The target is a HIT domain-containing protein from Pseudomonas.

Target sequence: MFALDSRLQQDTLPVGDFPLCRLVLMNDAQYPWFILVPRRDEISELFQLDTDDQQQLWQETTALAEMLKDTFGADKMNVATLGNMVSQLHMHVIVRRCGFHADSDTHSTHIRTV

Starting nanobody (VHH), numbered sequentially along the chain: QVQLQESGGGLVQAGGSLRLSCAGSGRTSSIYIMAWFRQAPGKEREFVSSILLGYGPTVYRDSVKGRFTIARDNAANAVYLQMNSLKPEDTAVYYCAAKDRETRQYYWGQGTQVTVSS

Backbone model:
């Protein structure tokens, strides 16, 4: 039975489900920071997913990244999987946008990669 | 190849609700993102909401989150935008857009006017 790691559950807001992945959004991040978690038990590494799931994960990741780039007008999408604190396999999809300040009024927000 | 038709716009008082719909026709099998944008007079077009077709995840502009809901009606091959708690600043022409997986191009509807009076 799939369960989201408790640290991910604590630090994120639910967004929805893809066919394979649960999609969550990081709380209180300075920039849009989404996470995809394949709903498979006992998976901590990409190579532990079977070939069909690896392809599905990539399709869901790239579809999400493209939508988010368009949505937020991002300059760059950063995609990574990192397991330093949470061993459950998860894919970061992070929006990066460099703001441009055209005058003395600075309403823009710079979005930085993690 | 893809034709989009918006409907449901109109005049409504602040606090009211409207439901916009966007029906797609033509070659729709490769459309994977549908979205709503809006443009007020003298302003740049801005994103409102989007949905990944087939999968379901949705994204909203912060200023409309909790008030607007995008949803797909698979039976009608249509996308809806339910707009609640409308404010005068929501006044704009609302455009439906669809992104084609193969061409990577957005196709746009003609727009529907939404006017929110105080």
């Amino acid at each position: 039975m799939f369960a989201l790691d408790s640290r991910l559950q604590q630090d994120t807001l639910p967004v929805g489900d893809f066919p394979l992945c649960r999609l969550v959004l990081m709380n209180d991040a300075q920039y849009p920071w989404f996470i995809l978690v394949p709903r498979r038990d006992e998976i901590s590494e990409l190579f532990q997913l079977d070939t069909d799931d690896q392809q599905q994960l990539w399709q869901e990741t790239t579809a999400l990244a493209e939508m988010l780039k368009d949505t937020f007008g991002a300059d760059k999408m950063n995609v990574a999987t990192l397991g330093n604190m949470v061993s459950q396999l998860h894919m970061h999809v992070i929006v990066r946008r460099c703001g441009f300040h055209a005058d003395s009024d600075t309403h823009s927000t710079h979005i930085r990669t993690v | 190849q893809v034709q989009l038709q918006e409907s449901g716009g109109g005049l409504v008082q602040a606090g009211g609700s409207l439901r916009l719909s966007c029906a797609g026709s033509g070659r729709t099998s490769s459309i994977y993102i549908m979205a709503w944008f809006r443009q007020a007079p003298g302003k740049e077009r801005e994103f409102v909401s989007s949905i990944l077709l087939g999968y379901g995840p949705t994204v909203y502009r912060d200023s409309v989150k909790g008030r607007f809901t995008i949803a797909r009606d698979n039976a009608a091959n249509a996308v809806y935008l339910q707009m609640n708690s409308l404010k005068p600043e929501d006044t704009a022409v609302y455009y439906c857009a669809a992104k084609d997986r193969e061409t990577r191009q957005y196709y746009w509807g003609q727009g529907t006017q939404v006017t929110v009076s105080s």

All structures and outcomes here are computed predictions, and none has been tested by experiment.

## Mutant 1: I51->V + G54->E

Both edits lay in the binder's CDR2, where I51 only grazed target M67 and G54 made no lasting contact. With I51->V + G54->E, the binder's predicted hold on the target tightened, and this became the running best. V51 still grazed M67 and E54 found no steady partner, so the contacts did not explain the gain.

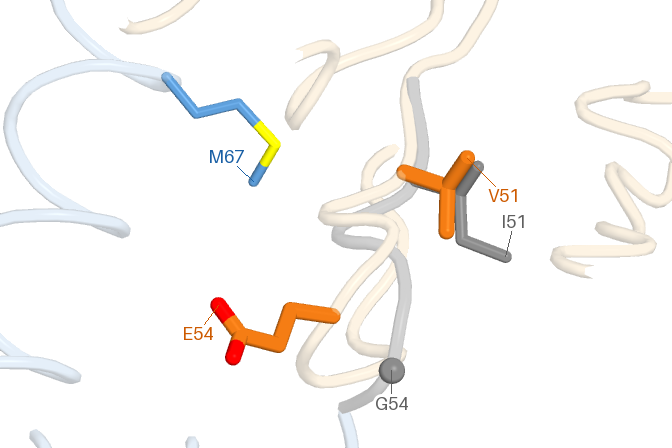
I51->V + G54->E near target M67, with old side chains in gray, new ones in orange and target residues in blue. Throughout, dashed lines are the polar contacts of just the one model drawn; the text goes by what most predictions agree on, which may be fewer bonds.

## Mutant 2: Y32->V + Y55->H

Y32 in CDR1 lay against target E66 and hydrogen-bonded to it, while Y55 in CDR2 covered target F18, P19, E60 and A63. When Y32->V + Y55->H was introduced into the running best, predicted binding was greatly weakened. No reliable placement on the target emerged. The smaller, more polar histidine may have covered F18 and P19 poorly, but the two edits could not be separated.

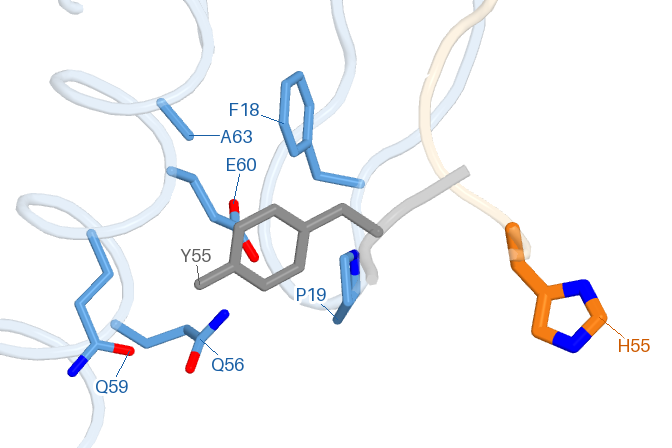
Y55->H, superposed on the earlier pose, with target F18, P19, E60 and A63.

## Mutant 3: S50->L + P57->A

In CDR2, S50 rested against M67 on a target helix, and P57 against F18 in a target loop. The S50->L + P57->A variant was predicted to lose much of its affinity. Its position on the target was uncertain. Leucine may have crowded the helix, or alanine may have offered F18 too little surface.

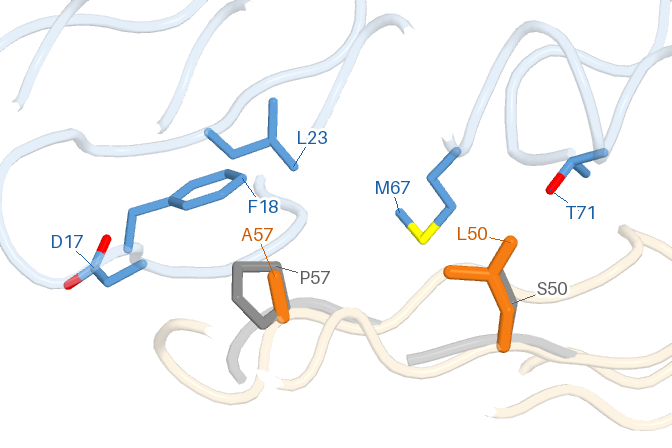
S50->L + P57->A, superposed on the earlier pose, with target F18, M67 and T71.

## Mutant 4: P57->V + R104->K

P57 again supplied a contact with target F18, and R104 in CDR3 formed a salt bridge with target E66. The P57->V + R104->K variant of the binder gained predicted affinity, and both edits were carried forward. V57 kept the nonpolar contact and K104 the salt bridge, while the binder shifted and Y55 drew away from target A63. The same chemistry may have fitted better in the new position, though neither edit could be credited alone.

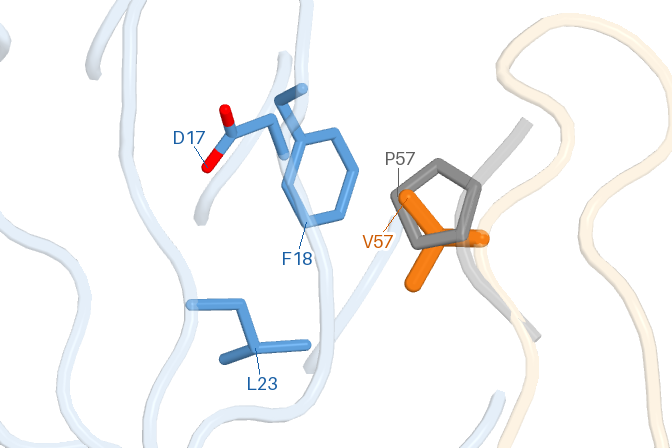
P57->V beside target D17, F18 and L23.

## Mutant 5: L52->E + V59->I

Both CDR2 residues met largely nonpolar target surface: L52 touched F18, A63 and M67, and V59 touched M67, L68 and F72. The L52->E + V59->I variant showed far poorer predicted binding. It could not be placed with confidence. Glutamate was the likelier cause, since burying a charge among nonpolar side chains is costly, whereas isoleucine only adds a methylene group.

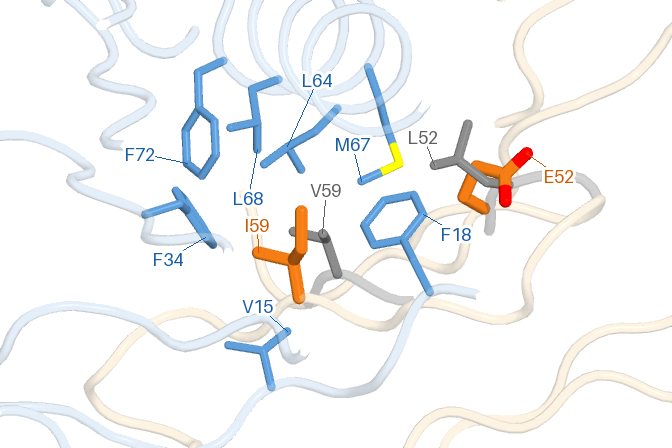
L52->E + V59->I among target F18, M67, L68 and F72.

## Mutant 6: L52->Y + Y55->F

L52 sat between target F18 and the helix bearing A63 and M67, with Y55 nearby against target F18, P19 and E60. Should L52->Y + Y55->F be made, the prediction ran, recognition of the target would deteriorate sharply. No dependable complex emerged. A tyrosine ring may have been too bulky at 52, and the loss of the hydroxyl at 55 may also have mattered.

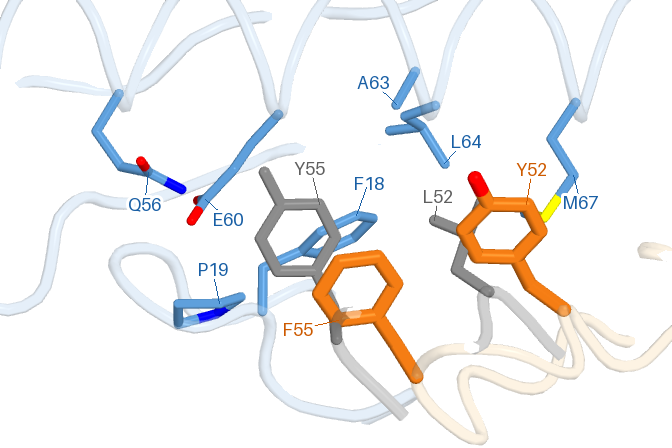
L52->Y + Y55->F with target F18, P19, E60, A63 and M67.

## Mutant 7: Y32->E + S50->Y

Y32 hydrogen-bonded to target E66, and S50 touched target M67 and hydrogen-bonded to target T71. With Y32->E + S50->Y, the predicted hold on the target loosened greatly. The binding mode was left unresolved. Either edit offered a plausible reason: glutamate put a negative charge near E66, and tyrosine put a large ring where a serine had fitted against the helix.

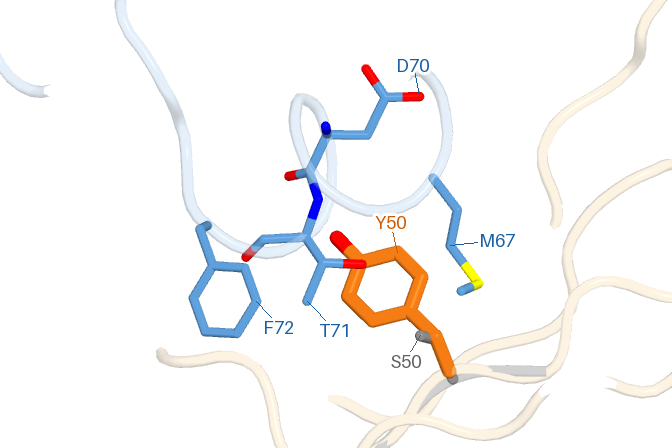
S50->Y, superposed on the earlier pose, with target M67, D70, T71 and F72.

## Mutant 8: L52->G + V57->P

L52 bridged target F18, A63 and M67, and V57 also leaned on F18. When L52->G + V57->P was introduced, predicted binding was severely weakened. Again there was no trustworthy pose. Proline at 57 had supported a complex in the starting design, so suspicion fell mainly on glycine, which removed the nonpolar side chain at 52 and probably made the loop more flexible.

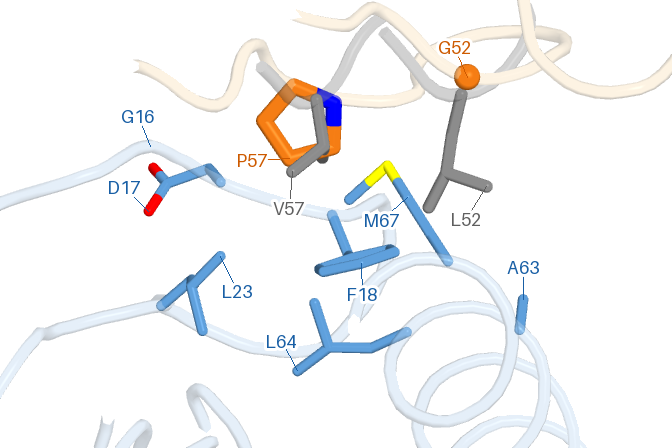
L52->G + V57->P, superposed on the earlier pose, with target F18, A63 and M67.

## Mutant 9: Y55->F + Y106->Q

Y55 touched target F18, P19 and E60, while Y106 in CDR3 lay against target D70 and hydrogen-bonded to it. The Y55->F + Y106->Q variant was expected to lose a great deal of affinity. Its placement was unreliable. Glutamine can donate a hydrogen bond but lacks the broad face of a ring, which may have hurt, although Y55->F could equally have contributed.

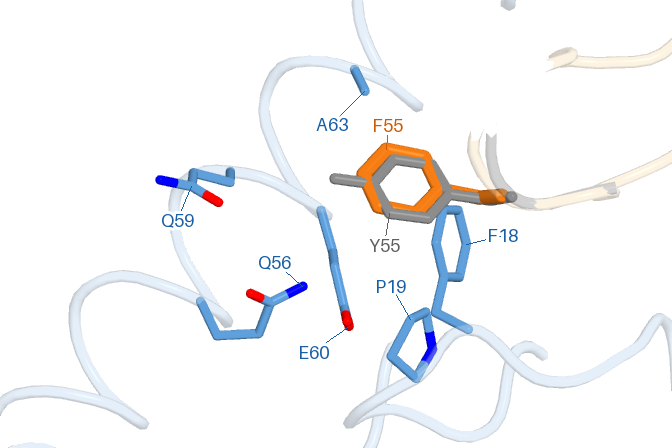
Y55->F, superposed on the earlier pose, with target F18, P19, E60 and A63.

## Mutant 10: S30->R + V51->I

S30 in CDR1 had no steady target partner, and V51, here returned to the original isoleucine, only brushed target M67. The S30->R + V51->I variant of the binder gained predicted affinity and became the running best. R30 made no lasting contact and I51 remained marginal, so the contacts gave no reason. Long-range attraction between arginine and the acidic target surface was one possibility.

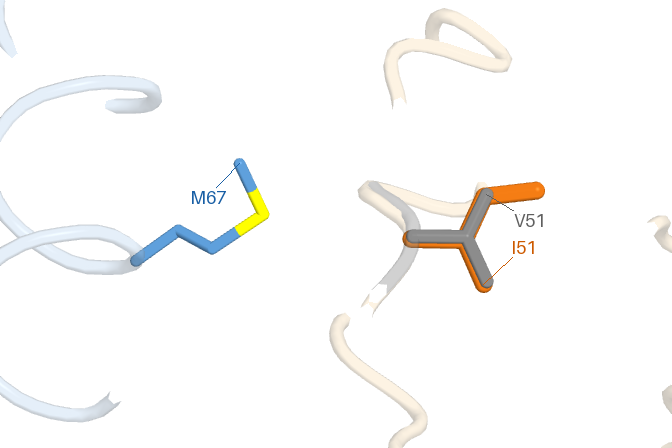
V51->I beside target M67.

## Mutant 11: K99->V + Q105->Y

In CDR3, K99 formed salt bridges with target E66 and D70, while Q105 had no regular partner. The K99->V + Q105->Y variant showed much poorer predicted binding. The binder adopted a different pose, with V99 just reaching target L13 and P14 and Y105 making no steady contact. Lysine had paired with acids one helical turn apart, and removing its charge probably cost the binder an anchor.

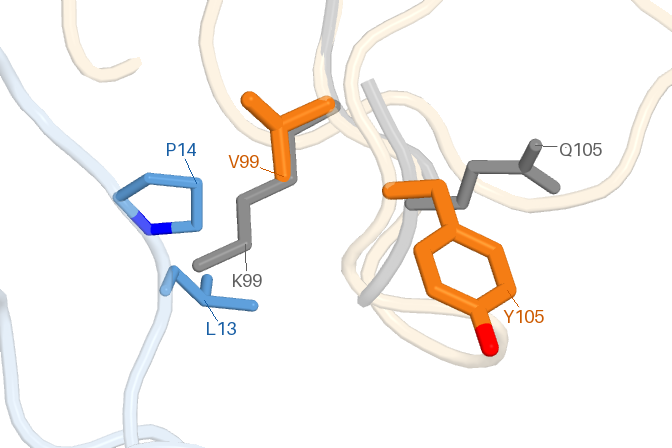
K99->V + Q105->Y near target L13 and P14, with the old binder superposed on the new pose.

## Mutant 12: Y32->T + E102->D

Y32 still lay against target E66 and hydrogen-bonded to it, whereas E102 in CDR3 had no stable contact. Should Y32->T + E102->D be made, recognition of the target was predicted to improve, and the pair was kept. Neither new residue touched the target steadily, but binder I33 now reached E66, perhaps because the smaller threonine made room. The Y32 hydrogen bond was evidently dispensable, which pointed more toward Y55->H as the problem in mutant 2.

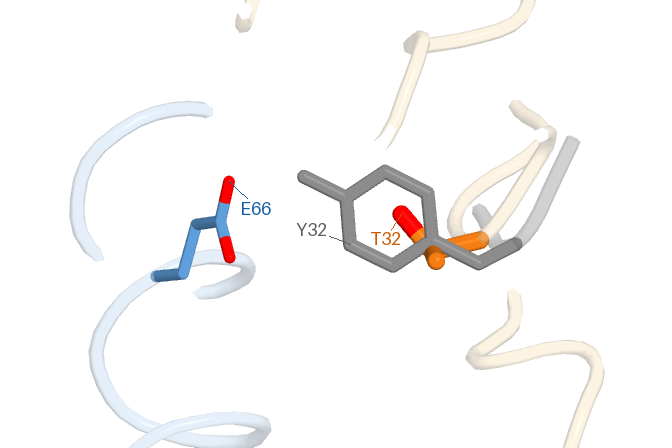
Y32->T near target E66.

## Mutant 13: T58->A + V59->I

In CDR2, T58 skimmed V15 on a target strand, and V59 rested on target M67. With T58->A + V59->I, the predicted hold tightened, giving a new running best. A58 remained marginal, while I59 touched both M67 and T71 of the target. The binder shifted, and S50 lost its hydrogen bond to T71. Wider nonpolar coverage of the helix plausibly outweighed that loss, and the result strengthened the case against L52->E in mutant 5.

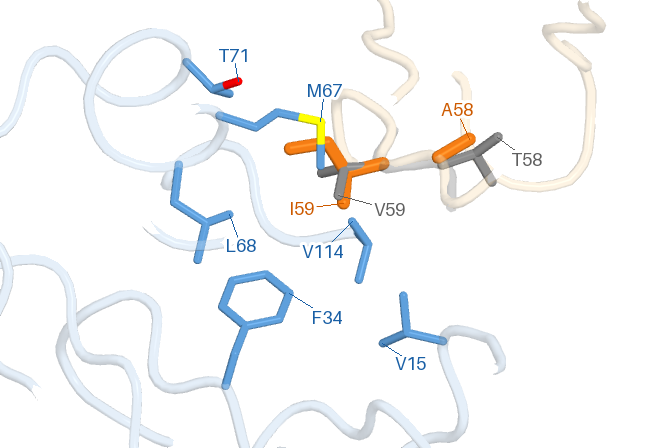
T58->A + V59->I with target V15, M67, L68 and T71.

## Mutant 14: S50->K + I51->E

S50 sat against target M67, which I51 only grazed. When S50->K + I51->E was introduced, predicted binding was greatly weakened. Yet K50 touched target M67 and T71, hydrogen-bonded to T71 and formed a salt bridge with target D70, while E51 stayed peripheral. Elsewhere, binder I33 lost contact with E66, and K99 no longer lay snugly against E66 and D70. The long lysine may have disturbed its neighbors, or glutamate at 51 may have destabilized CDR2.

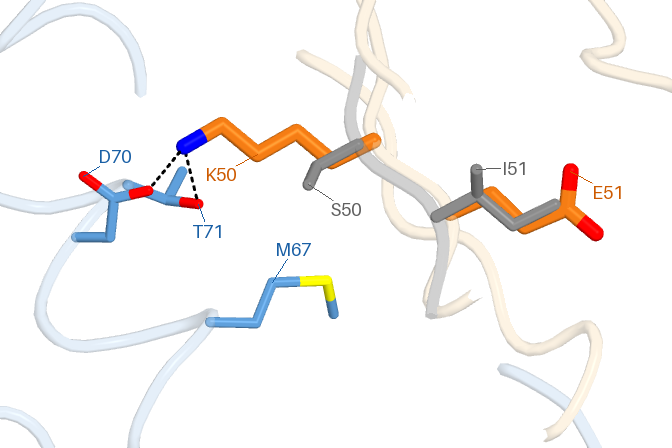
S50->K + I51->E with target M67, D70 and T71.

## Mutant 15: S50->V + K104->H

S50 touched target M67, and K104 formed a salt bridge with target E66. The S50->V + K104->H variant was predicted to keep about the affinity of the running best, and it was not adopted. V50 met target M67 and T71, and binder F47 and I59 both reached target F72, but H104 hardly touched E66. Better nonpolar packing may have offset the lost salt bridge, or both edits may have mattered little.

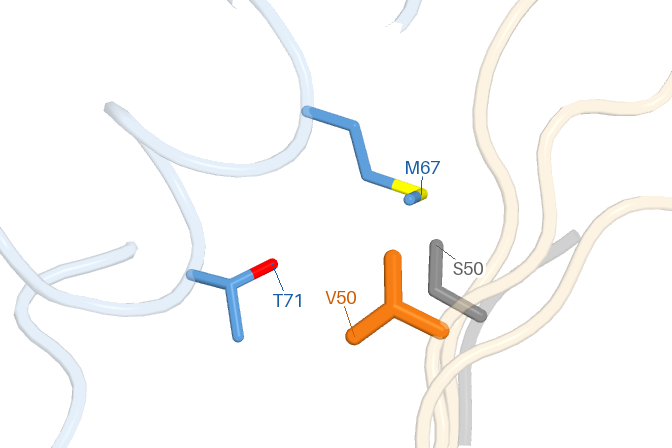
S50->V against target M67 and T71.

## Mutant 16: I51->W + Y106->R

I51 was at the fringe of target M67, and Y106 lay against target D70 with a hydrogen bond. The I51->W + Y106->R variant of the binder lost predicted affinity. W51 stayed marginal, and R106 touched D70 without a hydrogen bond or salt bridge. Binder F47 reached target F72 and S50 regained its bond to T71, but K99 lost its close packing against E66. Tyrosine's geometry may have suited D70 better than a flexible cation, though the bulk of tryptophan could also have been responsible.

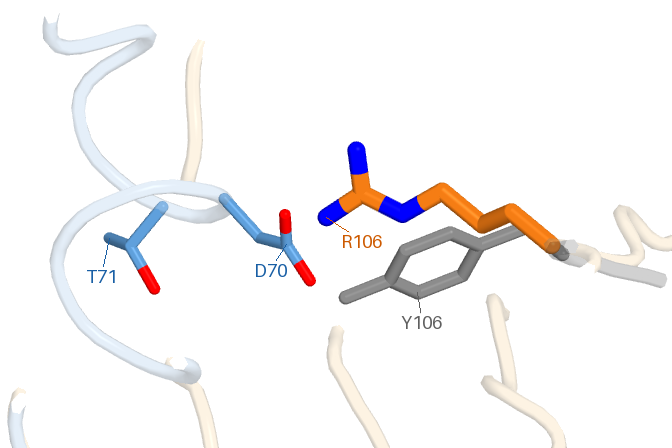
Y106->R beside target D70 and T71.

## Mutant 17: Y55->F + I59->T

Y55 covered target F18, P19, E60 and A63, and I59 covered target M67 and T71. The Y55->F + I59->T variant showed far poorer predicted binding. F55 kept the same partners, while T59 touched M67 and hydrogen-bonded to T71. Binder K104 settled against E66, but K99 lay less closely against D70. A polar threonine probably suited the surface around M67 poorly. However, every mutant carrying F55 had fared badly, so the missing hydroxyl remained a suspect too.

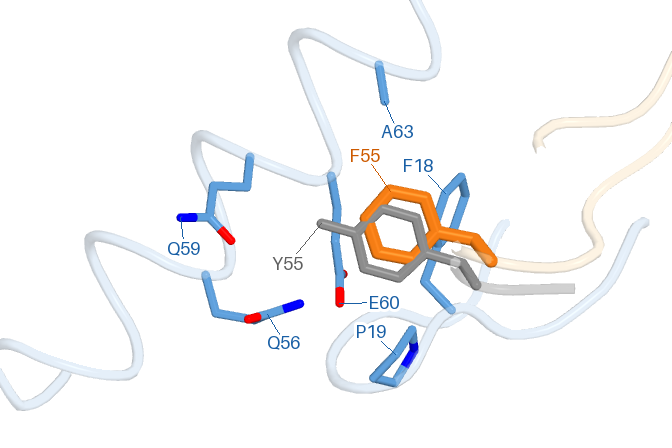
Y55->F with target F18, P19, E60 and A63.

## What the target wants

The best design overall was mutant 13, which had a confidently modeled interface and far better predicted binding than the start. It carried S30->R + Y32->T + G54->E + P57->V + T58->A + V59->I + E102->D + R104->K.

Final sequence: QVQLQESGGGLVQAGGSLRLSCAGSGRTSRITIMAWFRQAPGKEREFVSSILLEYGVAIYRDSVKGRFTIARDNAANAVYLQMNSLKPEDTAVYYCAAKDRDTKQYYWGQGTQVTVSS

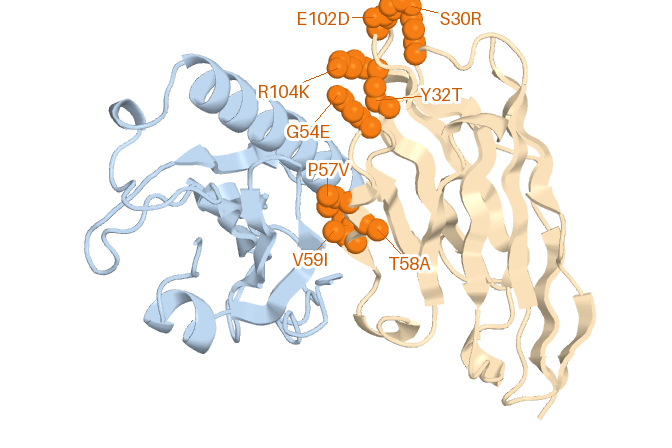
The final complex, with the target in pale blue, the binder in pale orange and side chains that differ from the start as orange spheres.

The predictions favored nonpolar coverage of target F18 and the helix face bearing A63, M67 and T71. On the binder, that meant leucine at 52, tyrosine at 55, valine at 57 and isoleucine at 59, supported by I33 and the framework residue F47. Position 50 suited a small side chain, either serine or valine.

Along the acidic edge of the helix, the predictions favored binder K99 paired with target E66 and D70, and Y106 hydrogen-bonded to D70. Lysine at 104 added a salt bridge to E66 that seemed less essential, and position 32 needed no direct contact.

The changes to avoid appeared to be a charged, bulky or absent side chain at 52, anything as large as leucine at 50, a polar residue at 59, loss of the charge at 99, and replacement of the tyrosines at 55 and 106. Because every mutant carried two edits, each of these preferences was an inference. New salt bridges and hydrogen bonds did not by themselves secure better predicted binding, and the gains came with the existing nonpolar contacts and the K99 anchor largely intact.